# An antibody Fv against a bacterial nucleotidyltransferase domain-containing protein

A loop glutamate sits at the centre of this site on the target, a bacterial nucleotidyltransferase domain-containing protein. Around it, strands and helices present a mixture of acidic, basic and aromatic side chains. All structures and binding outcomes here are computed predictions, and none comes from an assay.

Target sequence: MMYGLTDKQLVQIRQVLSRTPRLERAILFGSRAKGTNHPGSDVDLALFGESFALRDRFRLDNDLDDLDLPFTFDLLLYDQLTNPALRDHIDRVGVTLYEQTS

Starting Fv: VH: QVQLVQSGAEVKKPGASVKVSCKASGYTFTKDYMHWVRQAPGQGLEWMGRIEPSDGYTKYAPRLQDRVTMTRDTSTSTVYMELSSLRSEDTAVYYCARYSLDVGGSIHVWGQGTTVTVSS VL: DVVMTQSPLSLPVTLGQPASISCKSSQSLEDRDGYIFLNWFQQRPGQSPRRLIYKTSNRASGVPDRFSGSGSGTDFTLKISRVEAEDVGVYYCMQSLEFPRTFGQGTRLEIK

The predicted pose of the binder on its target:
């Protein structure tokens, strides 16, 4: 169990990420990345891709929701962040969950 | 207005290194990816790599990955491309180019180019 | 790497006549959602490249409507309905589906 997620849950999440068009990287942050999570904690993901737009985030949100897991996902586009503290947090504690191997 | 202004022409000997700068203005520097493309005399365009200015993450063309380094300085809104172990075939015009989703999701603004001449 | 092949490599055209440039990729440029990652650039003599067409058929701002792009899968075309003197230059297609990004060899358009 890593980040408070079972091996099965990790595989399910990574499979959705790996088939998401235009997504280049997904970085886990927040309580699960810090190890301070509880079972109901959100899975916080920072998303990267030069062609990955807001509509792609909405679609990914739906695909992850379709996994019917006992927690929710908080997705954001890293390049659109304006909050320096949040950006610094992601840079310091973020864990790469998915990276396109291409 | 968006501008990419590159450093001046360079003349180098084989085995040396060159570092070309690209200063961006007219947009939020950390929101958009910067590409580097070169053009040997009388030849076509060759993609060299890309840097995310926000966190410095890079992707390089496999042919060049052992010799190219791209960096940025967010305080000056400047991207750098360094090419080491220069050879005569590295003689080219080197361009930086901005990619933005705001204008349709493509490369749309190019720098003026920097001529690098490698001669023995 | 995805190989981009342009034809013709040299294109002499009479002013006012149409021009057509072909670009073929070694693999499909469509993703699972049907997005197509094909772009066209124009490089006038002595200048930096400039964007003409993105996503196969979208004309960039400031590009005259005599330019059009089309295609799907592996076969793409740039057309100029009536060539003008200012259209002289080299035209490149570029794919942005895969790393490394790759360009066609270029098509030199000249007035004959």

Numbering is sequential along each chain rather than by an antibody scheme. In the starting model, that glutamate, target Glu50, meets heavy-chain Tyr33, His35, Arg50 and Tyr99 and light-chain Arg101. Each variant is built on and compared with the incumbent, the best design so far.

## Light-chain K55Y/F99K

Light-chain Lys55 in CDR-L2 has no steady target contact, while light-chain Phe99 in CDR-L3 rests against target Glu24. Set against the incumbent, the variant has far inferior predicted binding. The model cannot place it reliably. Lysine could in principle pair with Glu24, so the ring's packing may matter more than charge, though either substitution could be responsible.

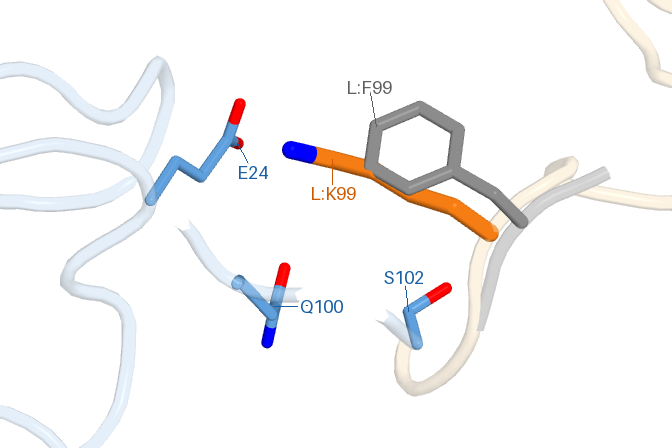
Light-chain F99K is laid onto the earlier pose, with the old side chain gray, the new one orange, and target Glu24, Gln100 and Ser102 blue. Each close-up shows one of several predicted models, with close polar atoms joined by dashes; the discussion ignores those that don't recur across predictions.

## Heavy-chain K59N

Heavy-chain Lys59 in CDR-H2 only grazes target Gln100 and Ser102. The verdict on this variant: it is predicted to bind far worse. No dependable pose emerges, and the lysine's faint contacts do not explain so large a loss.

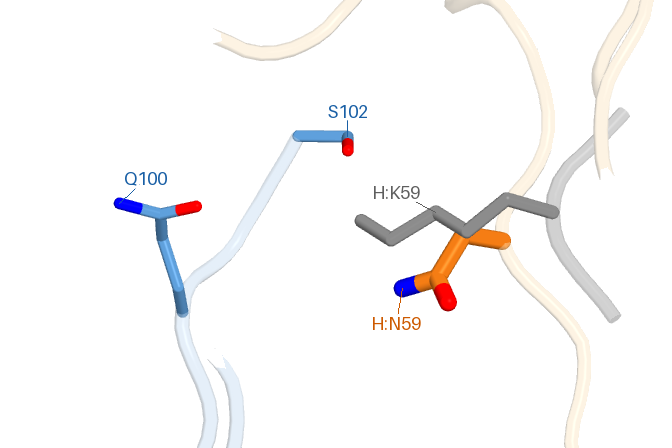
Heavy-chain K59N is shown with target Gln100 and Ser102.

## Heavy-chain Y99H

Heavy-chain Tyr99 in CDR-H3 lies against target Glu50 and hydrogen-bonds to Ser51 in the same loop. Predicted affinity after Y99H stands far below the incumbent's. The variant's placement is uncertain. Histidine's smaller, more polar ring probably covers this loop less well.

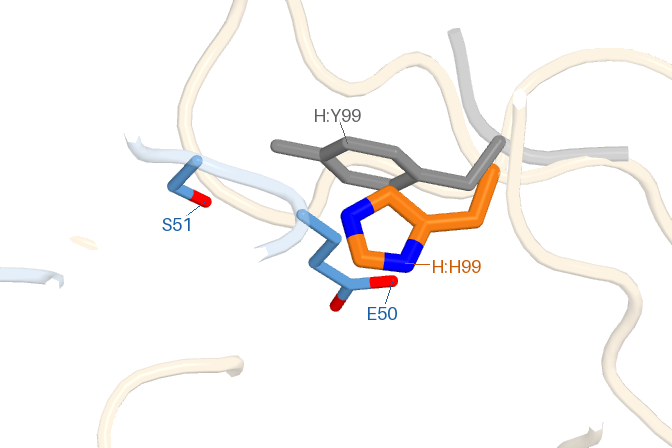
Heavy-chain Y99H is laid onto the earlier pose beside target Glu50 and Ser51.

## Heavy-chain K31N

Heavy-chain Lys31 in CDR-H1 brushes target Asp79 and Gln80. Relative to the incumbent, K31N makes the modelled interaction much weaker. There is no trustworthy pose to inspect. Losing a positive charge near Asp79 may contribute, but the direct contacts are too slight to account for the result.

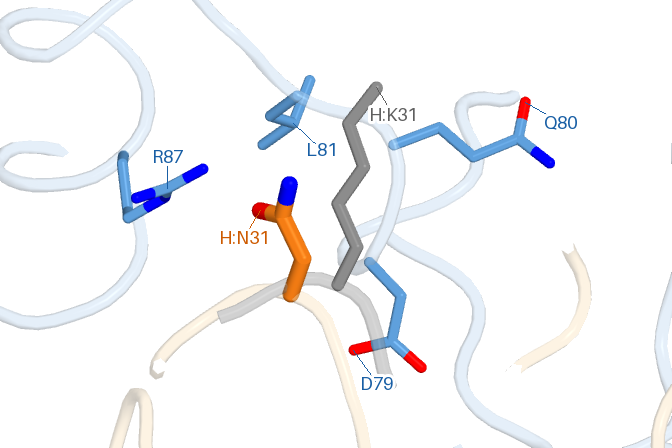
Heavy-chain K31N is shown with target Asp79, Gln80, Leu81 and Arg87.

## Heavy-chain Y99A

This substitution removes the heavy-chain Tyr99 ring and hydroxyl that meet target Glu50 and Ser51. Placed in the incumbent, it shifts predicted binding sharply for the worse. The complex has no well-defined arrangement. Together with the histidine variant, this suggests that the position needs a large aromatic side chain.

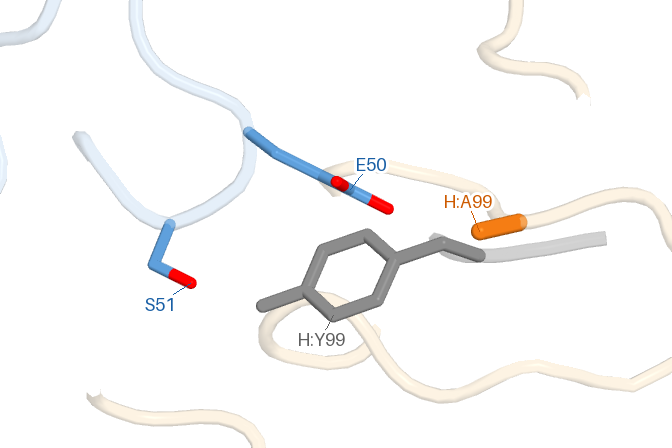
Heavy-chain Y99A is shown with target Glu50 and Ser51.

## Heavy-chain E52Y / light-chain S96N

Heavy-chain Glu52 in CDR-H2 forms a salt bridge with target Arg25 but sits near the like charge of target Asp79. Light-chain Ser96 in CDR-L3 has no lasting contact. With both substitutions, the complex is predicted to form more readily, and the variant becomes the incumbent.

Heavy-chain Tyr52 packs against target Phe48 and Tyr78, and light-chain Asn96 hydrogen-bonds to target Glu50. Nearby, heavy-chain Ser54 gains a hydrogen bond to target Arg87, while heavy-chain Tyr33 loses its bond to target Asp79 and touches Gly49. Aromatic packing and relief of repulsion plausibly outweigh the lost salt bridge, but the credit cannot be divided between the substitutions.

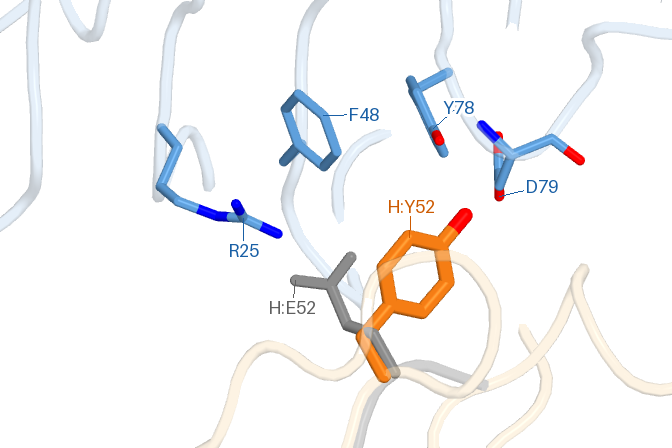
Heavy-chain E52Y is shown with target Arg25, Phe48, Tyr78 and Asp79.

## Heavy-chain S54N / light-chain F99W

Heavy-chain Ser54 in CDR-H2 hydrogen-bonds to target Arg87, and light-chain Phe99 leans on target Glu24. Compared with the incumbent, the variant proves inferior in computed binding. The asparagine packs against and hydrogen-bonds to target Tyr78, while the tryptophan lies on target Glu50. Both larger residues change partners, and at least one exchange appears to cost more than it returns.

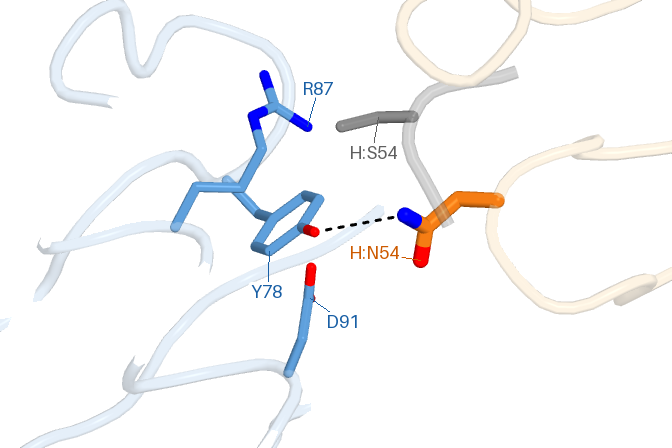
Heavy-chain S54N is shown with target Tyr78, Arg87 and Asp91.

## Heavy-chain T30Y / light-chain T56G

Neither heavy-chain Thr30 in CDR-H1 nor light-chain Thr56 in CDR-L2 consistently touches the target. Here is how the variant fares: it is expected to bind better, and both substitutions are carried forward.

Heavy-chain Tyr30 reaches Arg87 on a target helix, while light-chain Gly56 stays out of contact. Heavy-chain Tyr33 leaves target Gly49 and regains its packing and hydrogen bond with Asp79, and heavy-chain Lys59 settles against target Glu24. Heavy-chain Leu101 loses touch with target Ser51, and light-chain Asp33 escapes the like charge of target Asp56. An aromatic ring against arginine is a plausible source of the gain, although an indirect effect of the glycine cannot be excluded.

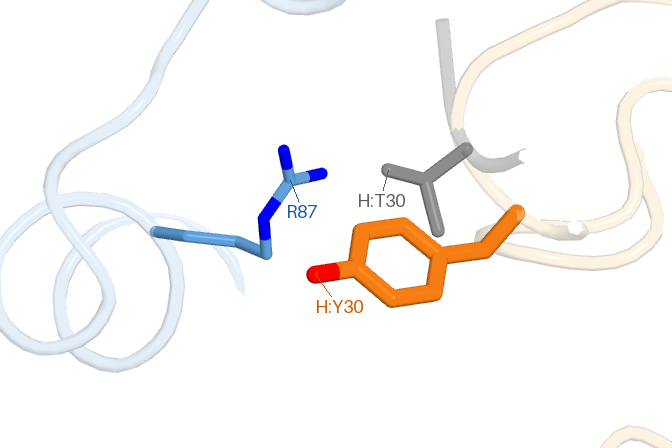
Heavy-chain T30Y is shown with target Arg87.

## Heavy-chain L101K

Heavy-chain Leu101 in CDR-H3 holds a nonpolar side chain against target Glu50 and Asp79. Predicted affinity after L101K stands far above that of the incumbent, which this variant replaces.

The lysine keeps that packing, adds a salt bridge to target Asp79 and hydrogen-bonds to the backbone of target Gly49 and Phe52. Its hydrocarbon stem seems to do the leucine's job while its charged tip satisfies a carboxylate and backbone carbonyls. Heavy-chain Tyr99 loses its hydrogen bond to target Ser51, so that bond appears dispensable here.

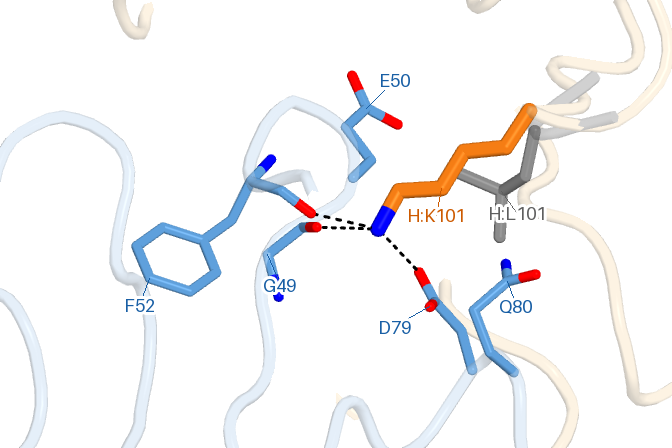
Heavy-chain L101K is shown with target Gly49, Glu50, Phe52, Asp79 and Gln80.

## Heavy-chain Y33D/D102T

Heavy-chain Tyr33 in CDR-H1 packs against target Glu50 and Asp79 and hydrogen-bonds to the latter. Heavy-chain Asp102 in CDR-H3 just reaches target Gln80. Relative to the incumbent, the pair makes the predicted interaction far weaker. No reliable complex results. A carboxylate between acidic target residues is the likelier cause, though the substitutions are not tested apart.

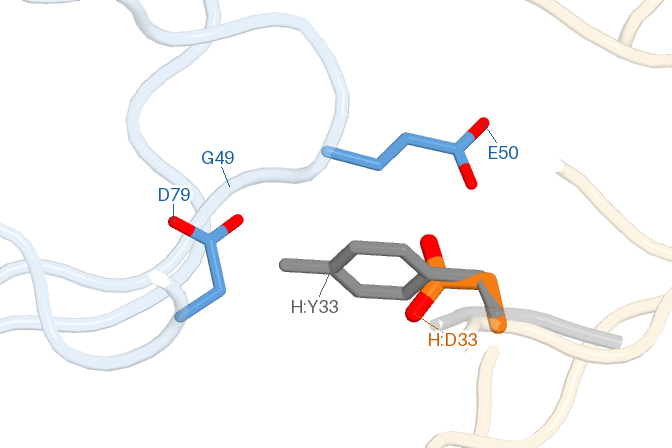
Heavy-chain Y33D is laid onto the earlier pose beside target Gly49, Glu50 and Asp79.

## Light-chain D33Y

Light-chain Asp33 in CDR-L1 lies against target Arg55 and forms a salt bridge with target Arg59. Introduced into the incumbent, D33Y shifts modelled binding unfavorably. The tyrosine keeps the Arg55 contact but cannot supply the salt bridge, suggesting that this helical patch prefers a negative charge to added bulk.

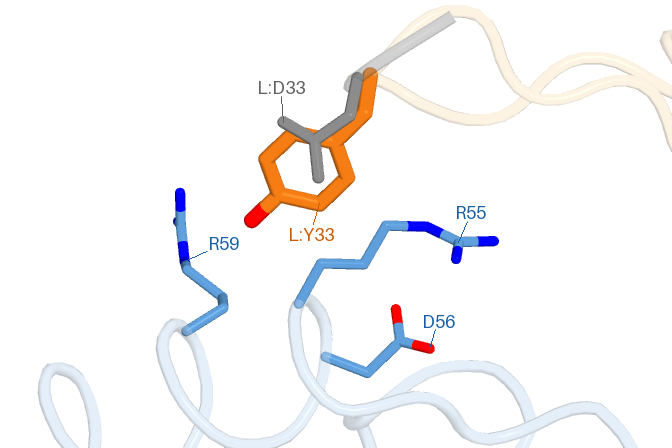
Light-chain D33Y is shown with target Arg55, Asp56 and Arg59.

## Heavy-chain K59N in the current incumbent

Heavy-chain Lys59 now packs against target Glu24 and hydrogen-bonds to target Gln100. Upon K59N, the complex is predicted to form much less readily. The asparagine makes no steady contact. Heavy-chain Tyr33 lets go of target Asp79, and heavy-chain Lys101 loses its packing there, while new contacts with target Ser51 and Pro21 evidently fail to compensate. Since K59N fares badly in both backgrounds, lysine's reach or charge probably helps position the Fv.

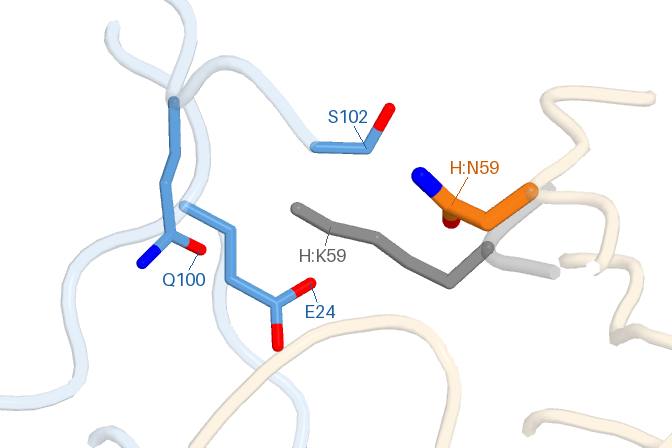
Heavy-chain K59N is shown with target Glu24, Gln100 and Ser102.

## Heavy-chain Y33F / light-chain R101A

Heavy-chain Tyr33 spans target Glu50 and Asp79. Light-chain Arg101 in CDR-L3 packs and forms a salt bridge with target Glu50, and hydrogen-bonds to Ser51. Weighed against the incumbent, the variant is far inferior in predicted binding.

The phenylalanine retains only Glu50, and the alanine falls short of the target. Heavy-chain Lys59 and light-chain Phe99 also lose target Glu24, and light-chain Asn96 loses a backbone hydrogen bond with target Ser51. Removing polar partners of the acidic residues likely explains the drop, with each substitution's share unknown.

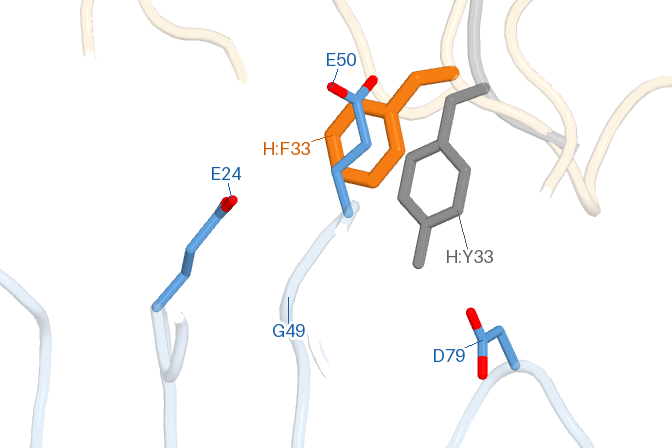
Heavy-chain Y33F is shown with target Glu24, Gly49, Glu50 and Asp79.

## Heavy-chain Y33H/K59E

Heavy-chain Tyr33 contacts target Glu50 and Asp79, and heavy-chain Lys59 contacts target Glu24 and Gln100. The upshot for this variant: it is computed to bind far worse. It has no convincing pose. The new glutamate may repel target Glu24, and histidine may lack tyrosine's reach toward Asp79. Either could suffice.

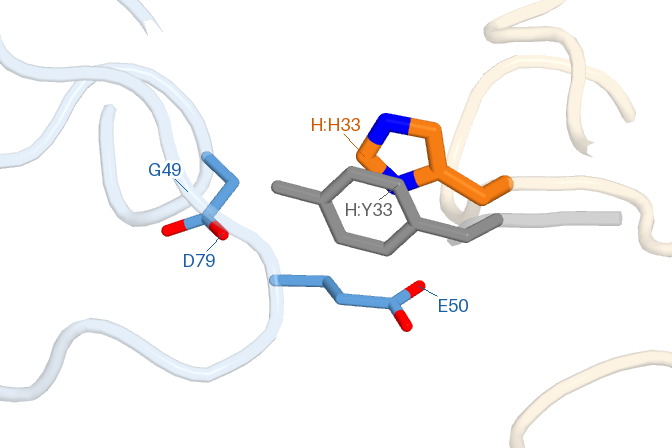
Heavy-chain Y33H is laid onto the earlier pose beside target Gly49, Glu50 and Asp79.

## Heavy-chain H35E / light-chain N96H

Heavy-chain His35 in CDR-H1 hydrogen-bonds to target Glu50, and light-chain Asn96 makes a backbone hydrogen bond with target Ser51. Expected affinity after these substitutions stands far below the incumbent's. The binding geometry is unresolved. Replacing a hydrogen-bond donor with an acid beside Glu50 probably creates repulsion, though the bulkier light-chain histidine may also interfere.

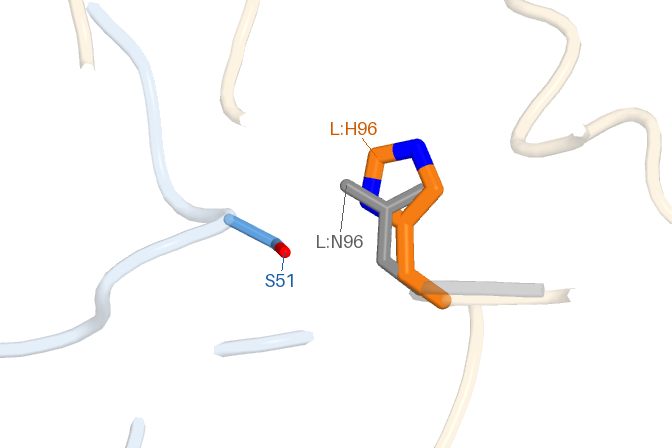
Light-chain N96H is laid onto the earlier pose beside target Ser51.

## Heavy-chain S54N/K101D

Heavy-chain Ser54 now hydrogen-bonds to target Tyr78. Heavy-chain Lys101 engages target Glu50, Asp79 and the backbone of Gly49 and Phe52. Relative to the incumbent, the pair makes the modelled interaction much weaker.

The asparagine keeps the Tyr78 bond and adds packing. The aspartate loses the lysine's contacts and brings a like charge close to target Asp79, from which heavy-chain Tyr33 also disengages. Charge reversal is the likely main cause, but S54N also appears in an earlier losing variant and cannot be cleared.

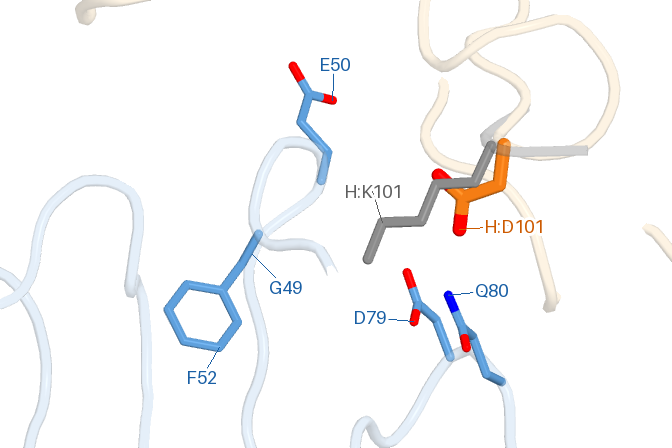
Heavy-chain K101D is shown with target Gly49, Glu50, Phe52, Asp79 and Gln80.

## Heavy-chain K101L / light-chain R101Y

Heavy-chain Lys101 bridges target Asp79 and the loop backbone, while light-chain Arg101 holds target Glu50 and Ser51. Placed in the incumbent, the substitutions shift predicted binding strongly for the worse. The model settles on no clear pose. Both remove positive charge from the site's acidic centre. Leucine has already ranked far below lysine at this heavy-chain position, so the tyrosine's own cost is unknown.

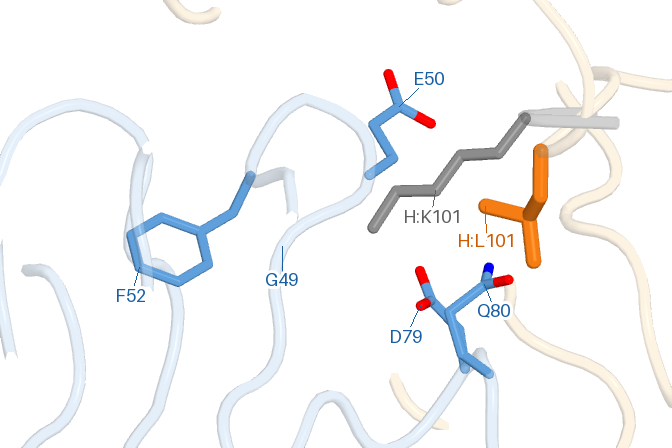
Heavy-chain K101L is laid onto the earlier pose beside target Gly49, Glu50, Phe52, Asp79 and Gln80.

## Heavy-chain T30Y/E52Y/L101K with light-chain T56G/S96N

The best design overall carries these substitutions. Its predicted binding is far better than that of the starting Fv, and its interface is modelled with confidence.

Final Fv: VH: QVQLVQSGAEVKKPGASVKVSCKASGYTFYKDYMHWVRQAPGQGLEWMGRIYPSDGYTKYAPRLQDRVTMTRDTSTSTVYMELSSLRSEDTAVYYCARYSKDVGGSIHVWGQGTTVTVSS VL: DVVMTQSPLSLPVTLGQPASISCKSSQSLEDRDGYIFLNWFQQRPGQSPRRLIYKGSNRASGVPDRFSGSGSGTDFTLKISRVEAEDVGVYYCMQNLEFPRTFGQGTRLEIK

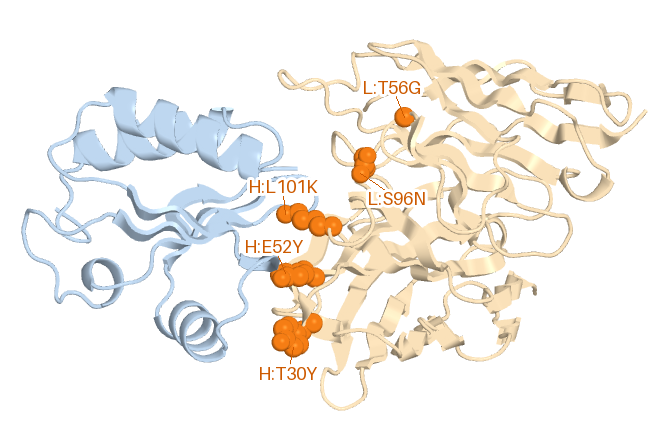
The whole final complex shows the target in pale blue and the binder in pale orange, with side chains that differ from the start as orange spheres.

## What the target wants from a binder

The predictions favor positive charge and hydrogen-bond donors around target Glu50 and Asp79. The clearest case is heavy-chain Lys101, which joins a salt bridge to backbone hydrogen bonds. Heavy-chain Tyr33, His35 and Arg50 and light-chain Arg101 complete this centre, although their support comes only from modelled contacts or paired substitutions. At heavy-chain position 99, tyrosine is strongly preferred to histidine or alanine.

Around that centre, the models favor a long, basic side chain at heavy-chain position 59, near target Glu24, and an acid at light-chain position 33, facing target Arg59. With less certainty, because each change has a partner, they favor heavy-chain Tyr52 against target Phe48 and Tyr78, heavy-chain Tyr30 against target Arg87, and light-chain Phe99 against target Glu24.

The predictions argue against placing acids near target Glu24, Glu50 or Asp79, shrinking the central tyrosines, or giving up the salt bridge to target Arg59. They also favor keeping heavy-chain Lys31, whose replacement is costly even though it scarcely meets the target.